Editing a nanobody against an archaeal Pcc1-like protein

The target is the Pcc1-like subunit of the archaeal KEOPS complex: MKPESQLTFSFETHTEAAALGSVLRPEIKSDSRVKTMLEIKDSQLLLTINATDRNAFRSTVNSYARWIRLYEDIGGIE

The starting nanobody, numbered sequentially like the target, is: QVQLVETGGGLVQAGGSLRLSCAASGNTLNNYDVGWFRQAPGKQRELVAAILLSGITFYADSVKGRFTISRDNTKGSVYLQMNSLKPEDTAVYYCAALEPLGGTDFRAYWGRGTQVTVSS

Predicted complex (target, then binder):
Amino acid sequence: MKPESQLTFSFETHTEAAALGSVLRPEIKSDSRVKTMLEIKDSQLLLTINATDRNAFRSTVNSYARWIRLYEDIGGIE
Amino acid sequence: QVQLVETGGGLVQAGGSLRLSCAASGNTLNNYDVGWFRQAPGKQRELVAAILLSGITFYADSVKGRFTISRDNTKGSVYLQMNSLKPEDTAVYYCAALEPLGGTDFRAYWGRGTQVTVSS
């Protein structure tokens, strides 16, 4: 089975979760090794990642984590 | 140490187009996740678009359908094509490149920025 994971980011308010979601909404392409889905539930942002293999999965998870970290550092959420 | 240079900014009428370019001095961006940020006067810097090493791209909702981020692997550069520009797109645009340092750790490199001004 192909690797899948869901990253959950919890915020104090729905507005904060929606703000991050508005800048991170992934684009899905048919020839991509990775498919991503983004959902906002209450004050949580849920990012579901499906990949064809473990290397693509790990690389994608790490990339999203780095970009979310950078976004927080420049004051986008904080 | 990586020094990023943005080019392609300028003054344009609403509805017009500009293409921004980001290059690393003496290096290539082919091995970095790269993104464009912008900062309007009195506002916080915001992410506009990013292109990951995997080829995944993402865009702020405010620019989706109008802006396209892409790579030129031959030149090692990253571009932001900006179409249907609006006065609210007026800002200094910054390129950022993320150097992975293992796991989720990273070092961010920033360019000096290029001014984009959209007149009505």

Every structure and outcome here is a computer prediction, with binding judged by a model's score for the interface rather than by experiment.

The first design changes T to Q at position 57, in the nanobody's CDR2, and predicted binding stays about the same. The starting nanobody cannot be placed reliably on the target, so there are no old contacts to compare. Q57 forms a backbone-to-backbone hydrogen bond with target E27, which needs no glutamine side chain. The start remains the reference, the design on which edits are made.

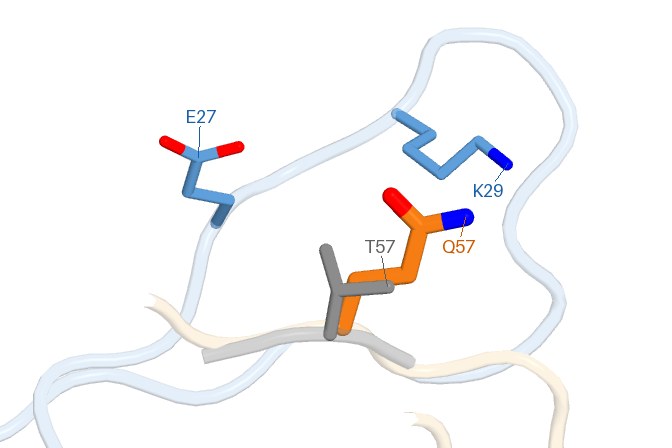
T to Q at position 57 with target E27 and K29, showing the old side chain in gray, the new one in orange and the target in blue. Throughout, dashed lines are the polar contacts of just the one model drawn; a bond that most other predictions lack is treated as absent in the text.

Next come I to N at position 56 and T to A at 57 in CDR2, with L to E at 98 in CDR3. Computed binding goes down. The placement is uncertain both before and after, so contacts cannot explain the drop, and the edits are discarded.

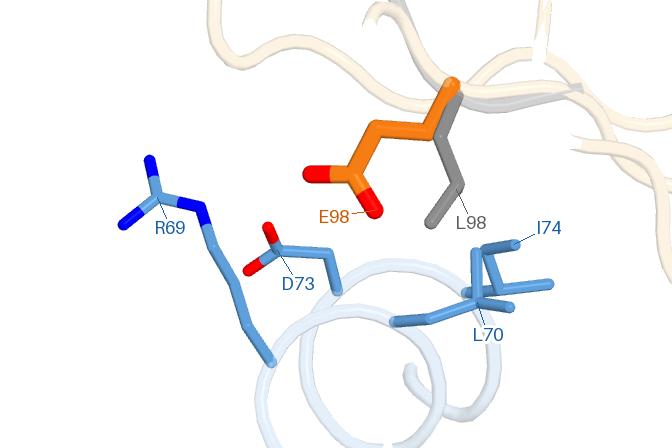
L to E at position 98 with target R69, L70, D73 and I74, the old binder overlaid on the new pose.

Three CDR3 edits follow: T to S at position 104, F to I at 106 and A to M at 108. Predicted binding is weaker. Again the model settles on no binding mode, leaving the cause unknown and the reference unchanged.

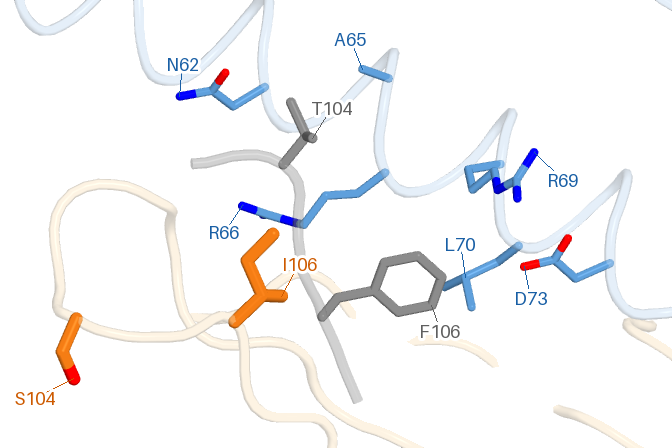
F to I at position 106 and T to S at 104, with target N62, A65, R66, R69 and L70.

With Y to R at position 59, in CDR2, computed binding goes up. The nanobody now has a defined position: R59 pairs its backbone with that of target R25, rests against target E27 and forms a salt bridge with it. A positive side chain beside that glutamate plausibly helps settle the loop. This design becomes the reference.

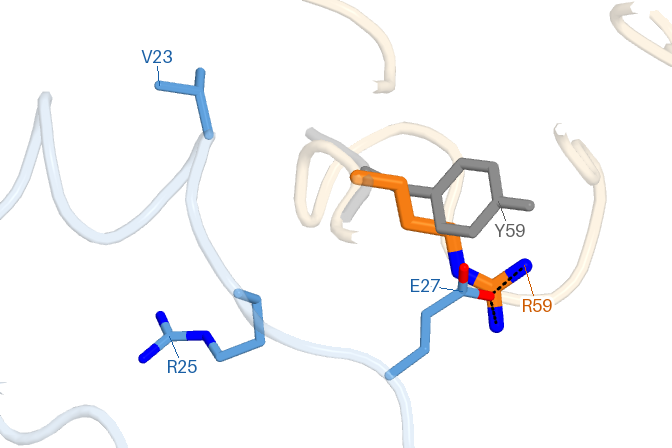
Y to R at position 59 with target V23, R25 and E27.

Changing F to V at position 106 gives a design that is inferior by the score. Both side chains touch R66, R69 and L70 on a target helix, but valine offers less surface than the ring. Elsewhere, binder L52 loses target Y64 and binder T104 loses target A65, suggesting a looser fit overall. F106 stays.

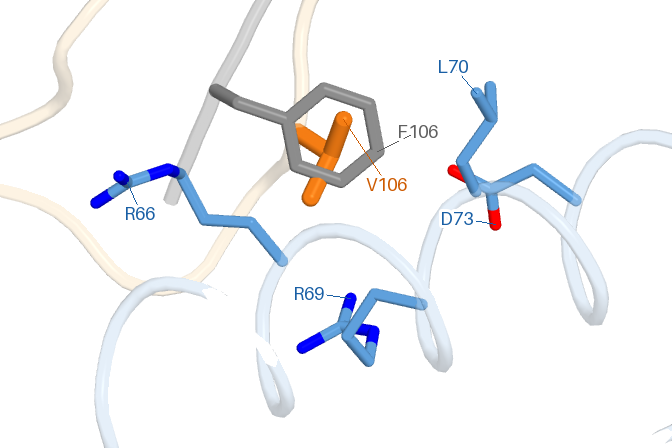
F to V at position 106 with target R66, R69 and L70, the old binder overlaid on the new pose.

The next design pairs I to Q at position 56 with L to A at 98, and predicted binding is far weaker. In the reference, I56 lies against target V34, and L98 against target R66 and W67. After the edits there is no dependable placement. Giving up nonpolar surface in both loops may be the cause, though neither edit can be blamed alone. Both are dropped.

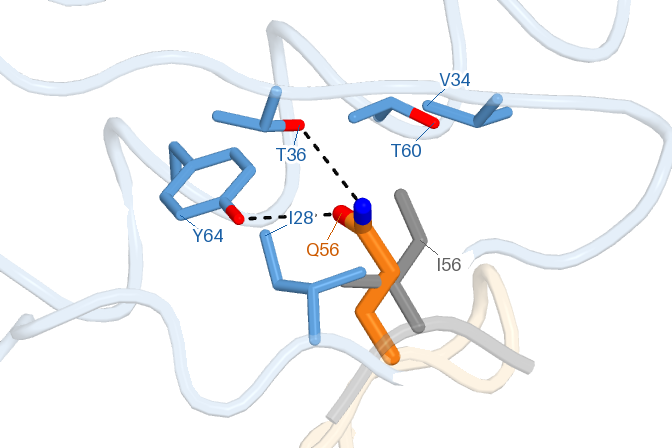
I to Q at position 56 with target I28, V34, T36 and Y64.

One design edits every CDR: D to E at position 33, L to F at 52 and T to I at 104. Computed binding goes up sharply. In CDR1, E33 keeps aspartate's hydrogen bond to target S63 and its contact with target W67, but lacks the hydrogen bond to W67 and the salt bridge with target R66. F52 meets the same target residues as leucine, S63, Y64 and W67, now with a broad ring suited to aromatic neighbors. I104 adds target N62 to the existing contact with A65. Fuller nonpolar packing is a reasonable explanation, but the credit cannot be divided. All three edits enter the reference.

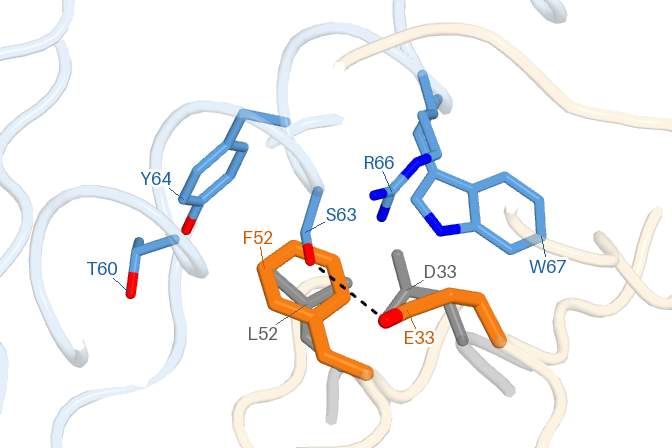
D to E at position 33 and L to F at 52, with target S63, Y64, R66 and W67.

G to F at position 35, G to R at 55 and T to P at 57 together make predicted binding much weaker. Binder G35 and G55 only graze target W67 and K29, respectively, while binder T57 bonds to target E27, including backbone to backbone. The edited nanobody has no reliable pose. Large side chains may not fit where the glycines sit, and proline has no backbone NH to donate. The reference stands.

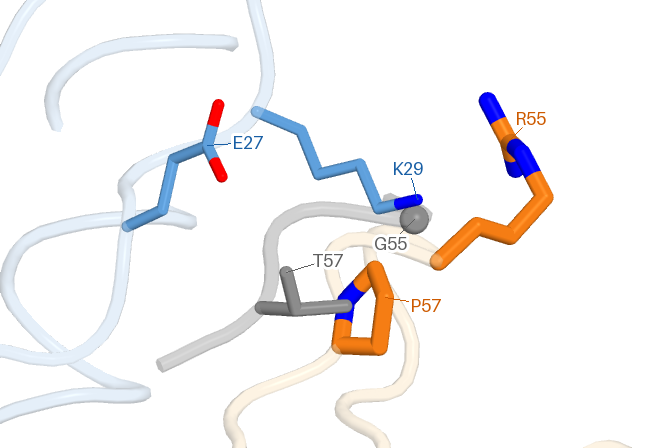
T to P at position 57 and G to R at 55, with target E27 and K29.

After L to V at position 98 and P to I at 100, the score is essentially level. The shorter V98 keeps target W67 but no longer reaches R66, while I100 leans on target R66 as proline did. Framework residues Q44 and R45 gain contacts with target G75 and I74, to no net benefit. Neither edit is kept.

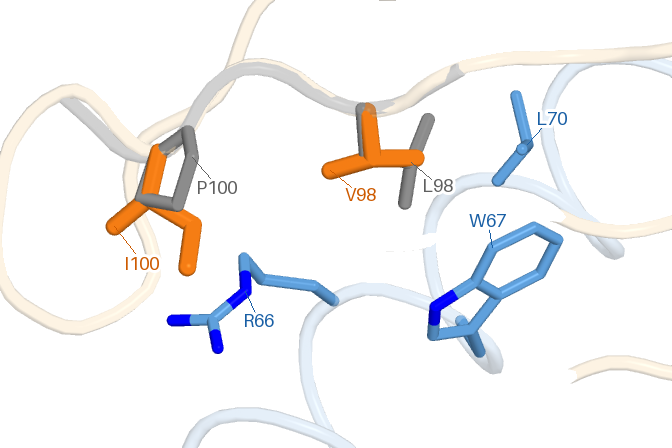
L to V at position 98 and P to I at 100, with target R66, W67 and L70.

The following design has F to V at position 58 and R to Y at 59, and computed binding goes down. F58 sits against target V23, L24 and W67. Valine keeps L24 but trades the others for R25, P26 and Y64. Y59 retains the backbone bond to target R25 and the contact with E27, without the positive charge. Losing either the ring at 58 or that charge could matter, and both edits are set aside.

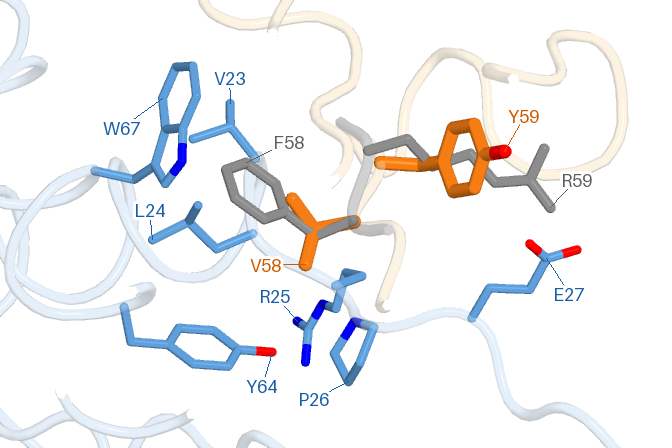
F to V at position 58 and R to Y at 59, with target V23, L24, R25, E27 and W67.

R to E at position 59, alone, is far inferior by the score. Where arginine bonded to the backbone of target R25 and lay along E27, glutamate only brushes target S22, V23 and E27. Binder T57 also loses its bonds to E27, and binder F58 leaves target W67. Repulsion between the two glutamates probably displaces this stretch of CDR2, so R59 stays.

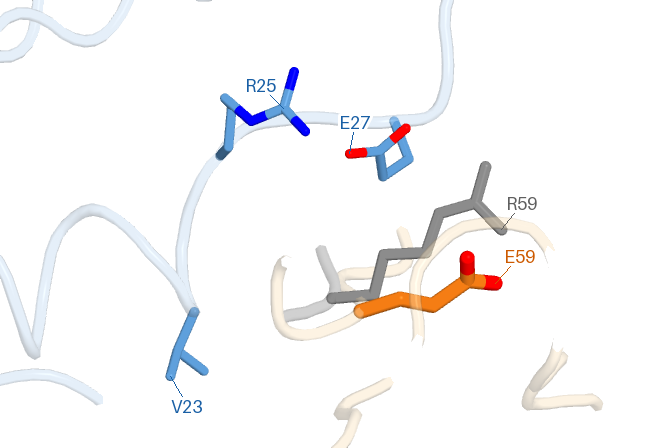
R to E at position 59 with target V23, R25 and E27.

With A to I at position 50 and F to Q at 52, predicted binding is much weaker. I50 still touches target W67, as alanine did. Q52 hydrogen-bonds to target S63 but gives up the ring's packing against S63, Y64 and W67. Binder L47 and F58 lose W67 too. Crowding at 50, a polar group at 52, or both may disrupt the cluster around that tryptophan. The reference is unchanged.

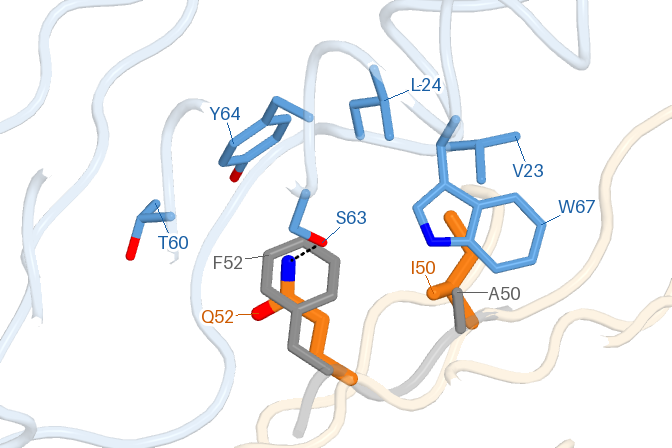
F to Q at position 52 and A to I at 50, with target S63, Y64 and W67.

Replacing P with G at position 100 leaves computed binding about where it was. Proline touches target R66 and glycine makes no lasting contact, so this bit of packing seems to contribute little. The reference keeps P100.

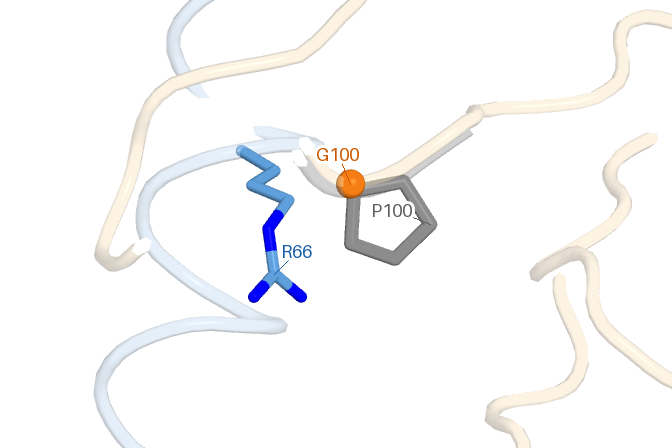
P to G at position 100 with target R66.

Two conservative edits come next, R to K at position 59 and F to L at 106. Predicted binding is weaker. K59 preserves arginine's contacts and forms a salt bridge with target E27, and L106 still meets target R66, R69 and L70. Some contacts appear elsewhere, but binder P100 and G103 lose target R66, and binder L47 loses W67. The result fits a preference for the ring at 106, as seen with valine, although lysine may share the blame. Neither is adopted.

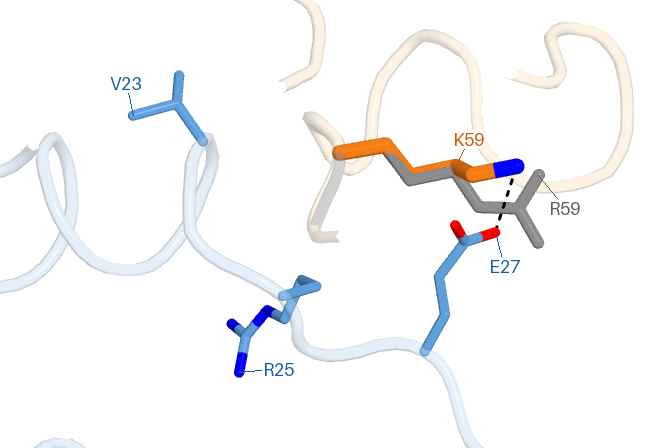
R to K at position 59 with target V23, R25 and E27.

G to A at position 35, A to S at 50 and F to Y at 58 send computed binding steeply down. A35 makes fuller contact with target W67 than glycine did, and S50 still touches it. Y58 hydrogen-bonds to target Y64 and shifts toward R25 and P26, leaving V23 and W67. Binder R59 loses its backbone bond to target R25. The added hydroxyls may suit this nonpolar patch poorly, though no edit is isolated. The design is discarded.

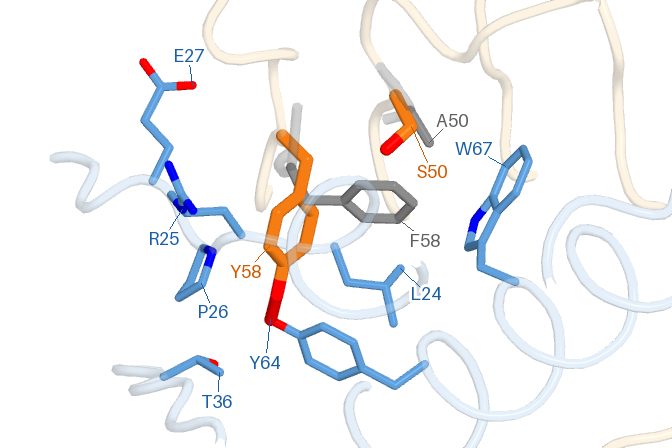
F to Y at position 58 and A to S at 50, with target L24, R25, P26, Y64 and W67.

Combining I to E at position 56 with P to I at 100 makes predicted binding stronger. E56 keeps isoleucine's contact with target V34 and adds a hydrogen bond to target S32. I100 rests on target R66 like proline, while binder L98 loses that contact. Earlier designs with edits at 100 were neutral, which points toward E56 without proving it. Both edits join the reference.

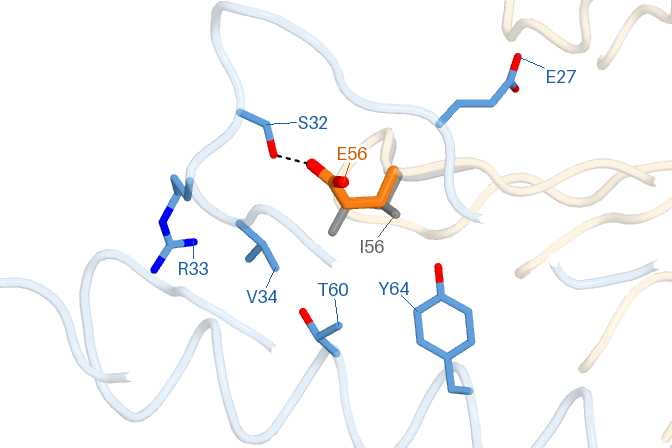
I to E at position 56 with target S32, R33 and V34.

A design with E to D at position 33, F to H at 58 and I to P at 104 is far inferior by the score. D33 retains the bonds that E33 makes in this reference to target S63, W67 and R66. H58 hydrogen-bonds to target Y64 but abandons V23 and W67, much as tyrosine did. P104 scarcely reaches target N62 and A65, where isoleucine sat snugly. Binder E56 trades target S32 for T36 and Y64. The new polar contacts apparently fail to offset the lost packing, and the edits are dropped.

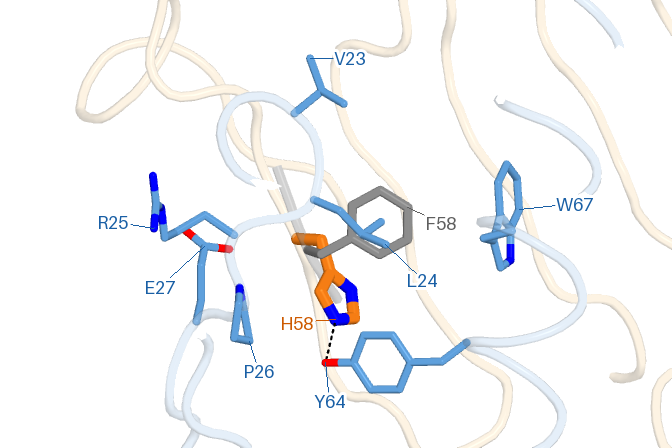
F to H at position 58 with target V23, L24, P26, Y64 and W67.

The best design overall carries E33, F52, E56, R59, I100 and I104. It has a confidently modelled interface and far stronger predicted binding than the start. Its sequence is: QVQLVETGGGLVQAGGSLRLSCAASGNTLNNYEVGWFRQAPGKQRELVAAIFLSGETFRADSVKGRFTISRDNTKGSVYLQMNSLKPEDTAVYYCAALEILGGIDFRAYWGRGTQVTVSS

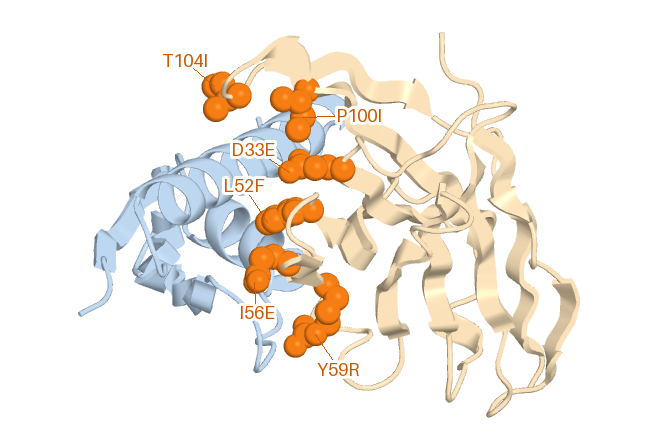
The final complex, with the target in pale blue, the binder in pale orange and side chains that differ from the start as orange spheres.

The predictions favor a close, mostly nonpolar fit around target W67, supplied by binder F37, L47, A50, F52, F58 and L98, with E33 hydrogen-bonding to target S63 and W67 and pairing with R66. Phenylalanine looks well suited to 52 and 58. Every design that replaced F58 lost that position's contact with W67 and scored lower, though each carried other edits. Along the same target helix, the model favors a large ring at 106 against R66, R69 and L70, and isoleucine at 104 beside N62 and A65 belongs to a favored set of edits. Position 100 appears tolerant.

At the target loop holding R25 and E27, the predictions favor backbone pairing through binder positions 57 and 59, with arginine at 59. Nearby, glutamate at 56 can both touch target V34 and bond to S32. They argue most directly against a negative charge at 59 or a small side chain at 106. From combined edits, they also caution against polar replacements at 52 and 58, proline at 57 or 104, and bulk at 35, 50 or 55.